# Swapping residues in an antibody Fv against holo-[acyl-carrier-protein] synthase

The target is holo-[acyl-carrier-protein] synthase from a Marinimicrobia bacterium.

Target sequence: MTSNFFIGTDIVQVERIQLLLDKQKDQFINRIFTINESSYCLSKANPAIHFAGRFAAKESIKKALYSANQIQSLEFNKIEILSMDNGAPYIKAIEGISFKELKISISHESNYAIAMAMVLL

Starting Fv, numbered sequentially along each chain: VH: QVQLVQSGAEVKKPGASVKLSCKASGFTRKSNQLSWVRQAPGQGLEWMGEILFKPGMTNYAQKFQGRVTITADTSTSTAYMELSSLRSEDTAVYYCARVAYPPPKEPGGPPGFLIDSWGQGTLVTVSS VL: DIQMTQSPSSLSASVGDKVTITCHASQGSFDDLAWYQQKPGKAPKPLIYAASNLQSGVPSRFSGGGSGADYTLTISSLQPEDFATYYCQQDSINLYTFGQGTKVEIK

All structures and outcomes here are computed predictions, with nothing measured in a lab.

## Design 1: heavy Y101F and light F30S

Judged against the starting Fv, heavy Y101F with light F30S improves predicted binding. In CDR-H3, heavy Y101 rests against target N36 and hydrogen bonds to it. Phenylalanine keeps the packing but lacks the hydroxyl for that bond. In CDR-L1, light F30 lies against target Y90 and K92, whereas serine only grazes K92.

Both swaps remove interactions, so the contacts don't explain the gain, and neither can take sole credit. The pair carries forward into the parent, the best design so far.

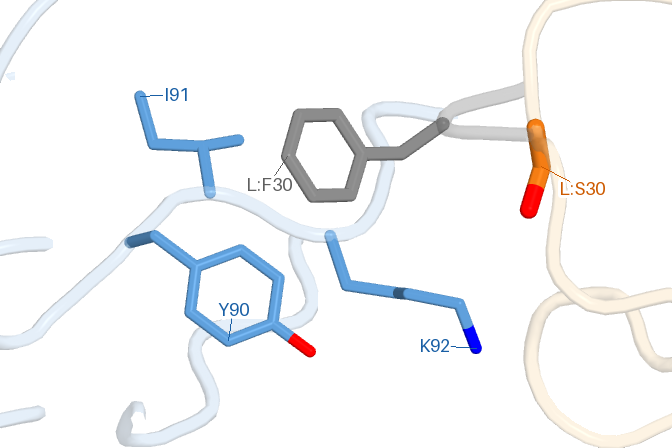
Light F30S is shown with the old side chain in gray, the new one in orange, and target Y90, I91 and K92 in blue. These views use one predicted model apiece and draw its polar contacts as dashes; some don't hold up in repeat predictions, and the text doesn't count them.

## Design 2: heavy M57K

In this model, heavy M57K appears to leave the Fv far worse at binding than the parent. This CDR-H2 methionine lies across target I29, N30, T34 and I35. Lysine keeps most of that packing and hydrogen bonds to the backbone of target F33, but loses I29. Its charge is probably costly to strip of water on this partly hydrophobic patch. The parent stays.

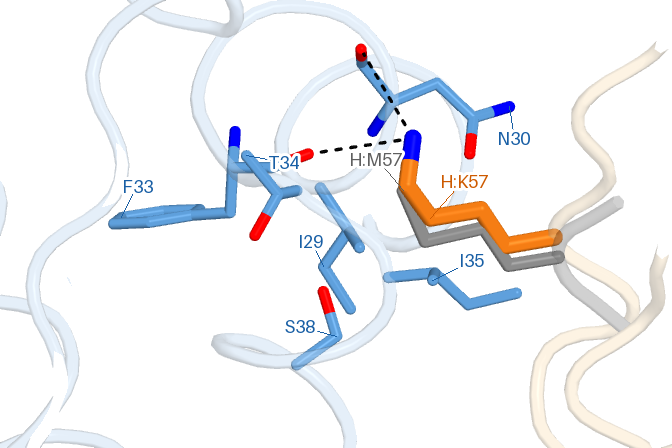
Heavy M57K is shown beside target I29, N30, F33, T34 and I35.

## Design 3: heavy M57K and heavy P111L

The modelled interface after heavy M57K and P111L is far less stable than the parent's. Beforehand, heavy M57 covers the patch around target I29 and I35, while heavy P111 in CDR-H3 skims target S83, M84 and Y90. Afterwards the Fv can't be placed reliably, leaving no new contacts to interpret. The lysine alone is already damaging, so this says little about the leucine. Neither swap is kept.

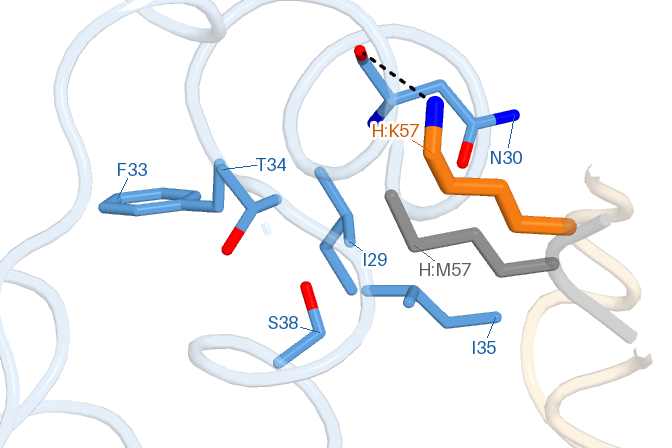
Heavy M57K is drawn with target I29, N30, I35 and S38.

## Design 4: heavy G108L

Heavy G108L versus the parent: predicted binding is worse. The CDR-H3 glycine brushes target M84, D85 and N86, and leucine settles against N86. Heavy P55 and P111 gain packing on target L42 and Y90 respectively, but light Y96 loses its hydrogen bond to target N36. That loss may outweigh the extra packing, or the loop may need glycine's backbone freedom. Glycine stays.

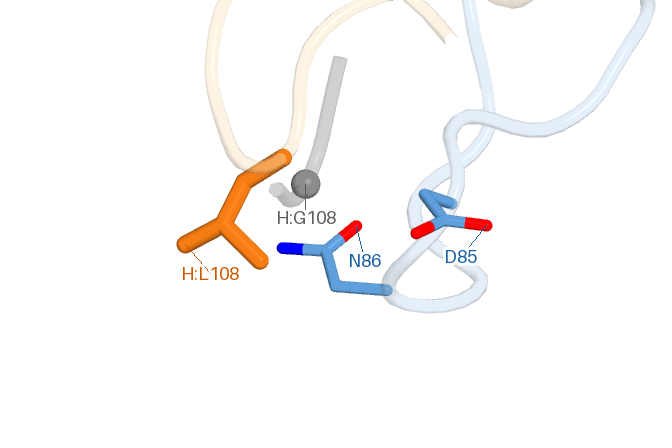
Heavy G108L is shown near target D85 and N86.

## Design 5: heavy P110Y

Compared with the parent, heavy P110Y brings essentially no change in predicted binding. This CDR-H3 proline sits on target Y90. Tyrosine holds that contact and reaches target M84, while heavy P111 picks up target S83. There seems to be room for a larger ring but little reward for it, and the parent keeps proline.

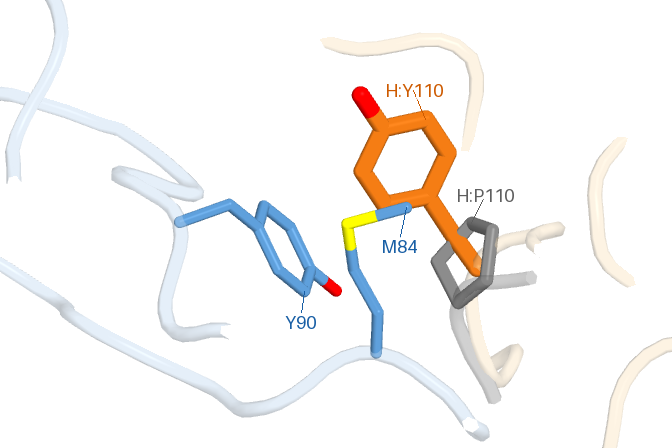
Heavy P110Y is shown with target M84 and Y90.

## Design 6: heavy T28N and heavy M57K

Heavy T28N with M57K appears to make the modelled Fv a far weaker binder than the parent. Heavy position 28, in CDR-H1, has no consistent target contact as either residue. Heavy K57 bonds to the backbone of target F33 and keeps T34 and I35, but gives up methionine's packing on I29 and N30. Given design 2, lysine is the likely cause. Both swaps are dropped.

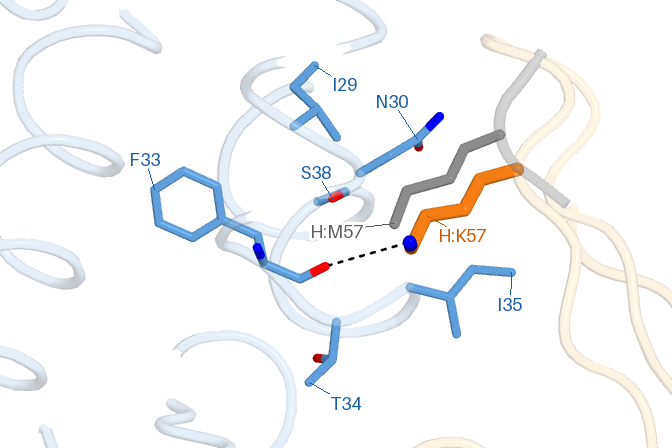
Heavy M57K appears alongside target I29, N30, F33, T34 and I35.

## Design 7: light D91Y

After light D91Y, the predicted interface is about as stable as the parent's. The CDR-L3 aspartate forms a salt bridge with target K92 but sits near the like charge of target E80. Tyrosine removes both the attraction and the repulsion, packs against E80, and hydrogen bonds to target N36 and E80.

Elsewhere, heavy P55 and F113 gain packing on target L42 and L82 respectively, and light S30 bonds to target K92. Meanwhile heavy L52 loses target S38, heavy M57 loses target N30, and light I93 loses target E80. The trades seem to cancel, and the swap isn't kept.

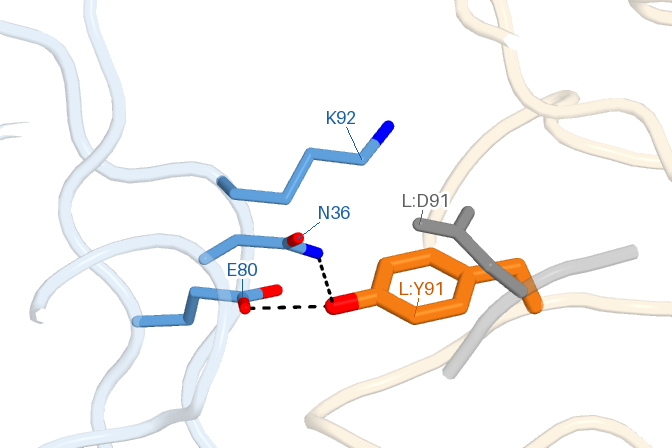
Light D91Y is shown among target N36, E80 and K92.

## Design 8: heavy G109K and light D91N

Heavy G109K plus light D91N versus the parent: predicted binding is better. In CDR-H3, heavy G109 shares a backbone hydrogen bond with target D85, whereas lysine only brushes target M84 and D85. Light N91 replaces the salt bridge to target K92 with a hydrogen bond.

A neutral amide that holds target K92 without repelling E80 is a plausible explanation, though the pairing prevents a firm attribution. Both swaps enter the new parent.

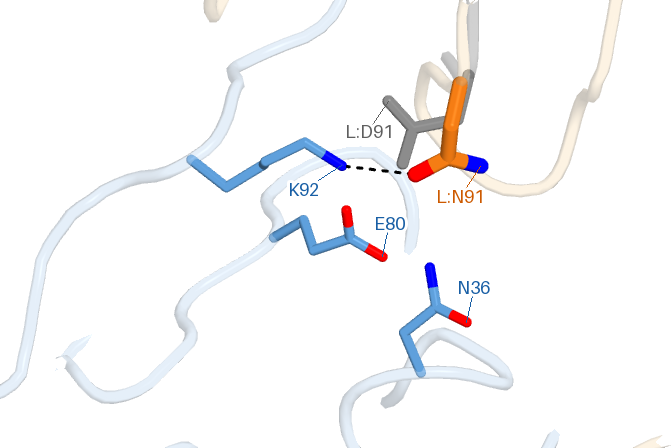
Light D91N is drawn with target N36, E80 and K92.

## Design 9: heavy M57K

Judged against this new parent, heavy M57K diminishes predicted binding. Lysine retains methionine's packing on target N30, T34 and I35, and hydrogen bonds to N30 and the backbone of F33. Light S30 also gains a bond to the backbone of target K92. The target I29 contact disappears again, and the added polar bonds apparently can't replace methionine's nonpolar fit. The parent stands.

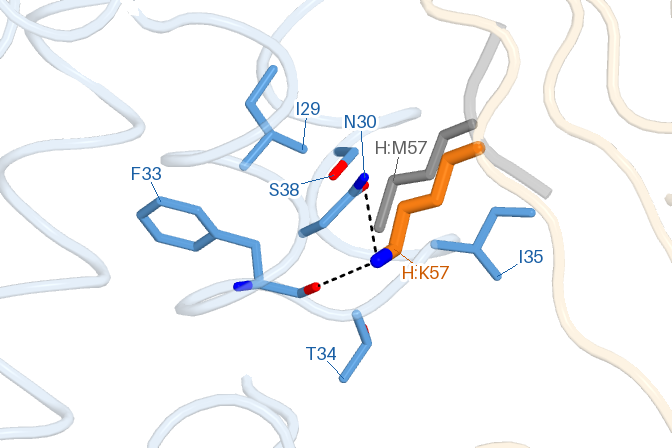
Heavy M57K is shown next to target I29, N30, F33, T34 and I35.

## Design 10: heavy K109G and light N94T

In this model, heavy K109G with light N94T appears to bind worse than the parent. Glycine trades lysine's glancing contacts for the earlier backbone bond to target D85. In CDR-L3, light N94 skims target T34, I35 and N77, while threonine skims K78 and E95 instead.

These contacts don't explain the decline, and with a second swap present this isn't a clean test of heavy K109. Neither swap carries forward.

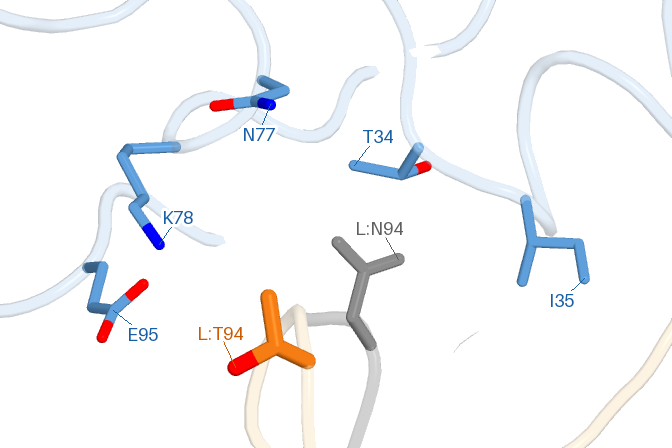
Light N94T is shown with target T34, I35, N77, K78 and E95.

## Design 11: heavy L52E

The interface after heavy L52E is predicted to be far less stable than the parent's. The CDR-H2 leucine nestles against target I35, S38 and S39, and with glutamate no dependable binding arrangement emerges. A likely reason is the cost of burying a carboxylate against this uncharged stretch of helix. Leucine stays.

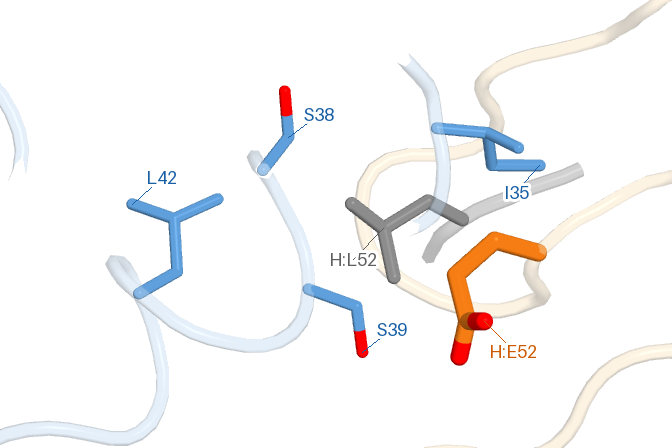
Heavy L52E is drawn beside target I35, S38, S39 and L42.

## Design 12: heavy P111L

Heavy P111L versus the parent: computed binding is better. Proline only grazes target S83, M84, D85 and Y90. Leucine packs against S83 and D85 and makes a backbone-to-backbone hydrogen bond with S83. The backbones of heavy G108 and K109 also gain bonds to target D85, although heavy M57 loses target T34.

Proline has no backbone NH and restricts loop shape, so replacing it plausibly lets this stretch of CDR-H3 line up with the target. The swap joins the parent, and it suggests that heavy M57K masked a benefit in design 3.

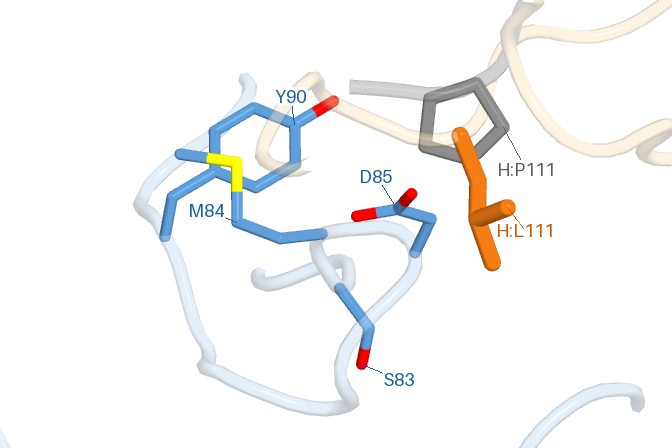
Heavy P111L is shown with target S83, M84, D85 and Y90.

## Design 13: heavy T28N and heavy M57K

Relative to the updated parent, heavy T28N with M57K weakens predicted binding. Heavy position 28 still makes no lasting contact. Heavy K57 keeps target N30 and I35 and bonds to the N30 backbone, but loses methionine's contacts with I29 and S38. Heavy L52 gains packing on target I35, apparently too little to compensate. Both swaps are discarded.

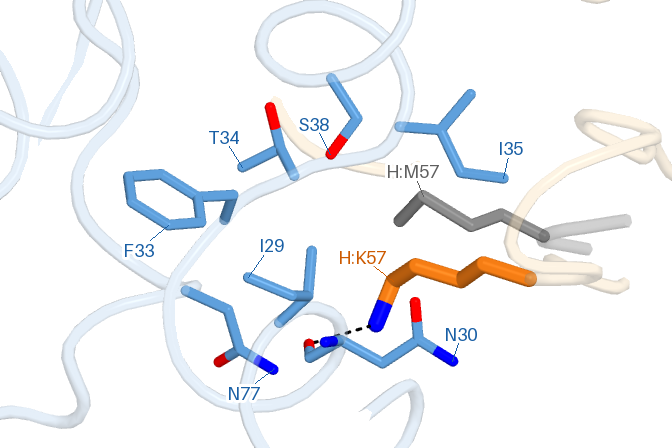
Heavy M57K is shown among target I29, N30, I35, S38 and N77.

## Design 14: heavy F101Y and light D32S

In this model, heavy F101Y with light D32S appears to bind no better or worse than the parent. Tyrosine keeps the packing on target N36, restores the hydrogen bond to it, and reaches target S39. Serine exchanges light D32's packing and salt bridge with target K92 for a hydrogen bond.

Nearby, light S29 bonds to target K92, and light D31 engages target Y90 and K92. Against that, light S30 loses its packing on target K92, light N91 its bond to target N36, and heavy K109 a backbone bond to target D85. The gains may simply offset the losses. The parent is unchanged.

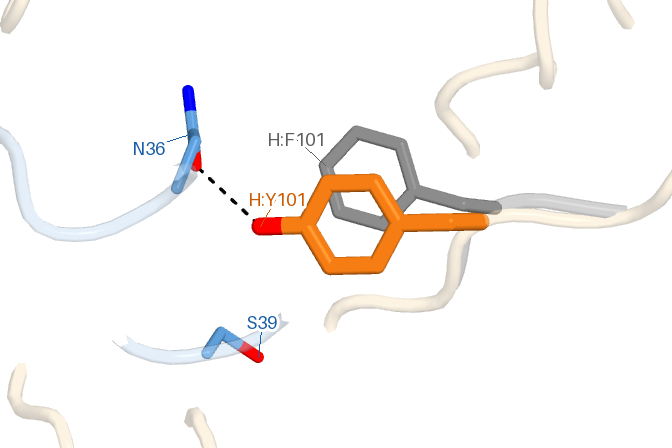
Heavy F101Y is drawn with target N36 and S39.

## Design 15: heavy K54R and heavy L111F

With heavy K54R and L111F, the modelled interface is plausibly as stable as the parent's. Heavy position 54, in CDR-H2, only brushes target L42 either way. Heavy F111 packs against target M84 and D85, giving up leucine's packing and backbone bond at S83. The larger ring may make up the difference. Neither swap is adopted.

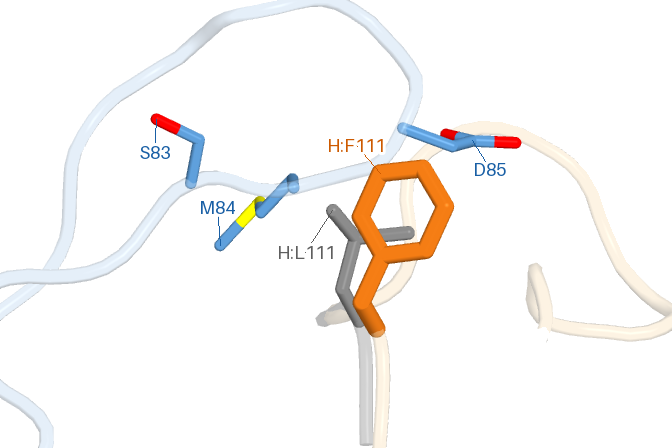
Heavy L111F is shown beside target S83, M84 and D85.

## The final Fv: heavy Y101F, G109K and P111L, light F30S and D91N

Design 12 is the best overall, with a confidently modelled interface and far better predicted binding than the starting Fv.

Final sequence: VH: QVQLVQSGAEVKKPGASVKLSCKASGFTRKSNQLSWVRQAPGQGLEWMGEILFKPGMTNYAQKFQGRVTITADTSTSTAYMELSSLRSEDTAVYYCARVAFPPPKEPGKPLGFLIDSWGQGTLVTVSS VL: DIQMTQSPSSLSASVGDKVTITCHASQGSSDDLAWYQQKPGKAPKPLIYAASNLQSGVPSRFSGGGSGADYTLTISSLQPEDFATYYCQQNSINLYTFGQGTKVEIK

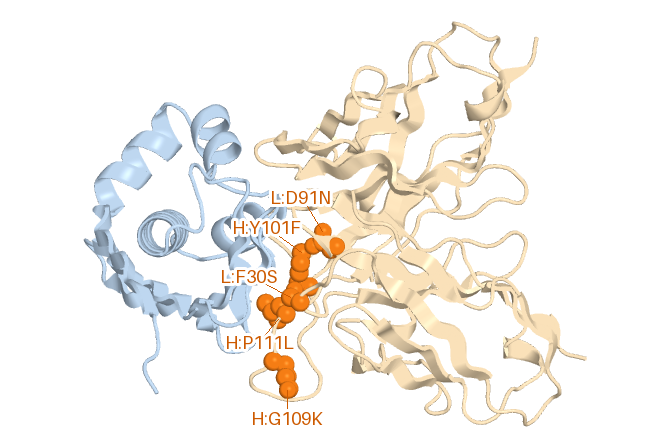
The whole final complex is shown with the target in pale blue, the Fv in pale orange, and side chains that differ from the start as orange spheres.

## What this target wants from a binder

The predictions favor nonpolar side chains at heavy 52 and 57, here leucine and methionine, over the helical patch around target I29, I35, S38 and S39. Next door, target N36 takes an aromatic ring at heavy 101 and hydrogen bonds from heavy Q33, light N91 and light Y96.

Along target S83 to D85, they favor a CDR-H3 that bonds through its backbone, with glycine at heavy 108 and leucine rather than proline at heavy 111. Light D32 pairs with target K92, and light I93 supplies broad packing around target I79 and I94. Neutral, polar light N91 near target E80 is favored together with heavy K109, and small light S30 together with heavy F101, though each is supported only as part of its pair.

Above all, the predictions argue against glutamate at heavy 52 and lysine at heavy 57, and also against leucine's bulk at heavy 108. Extra contacts alone are a poor guide, since tyrosine at heavy 110 or light 91 makes new ones without improving predicted binding.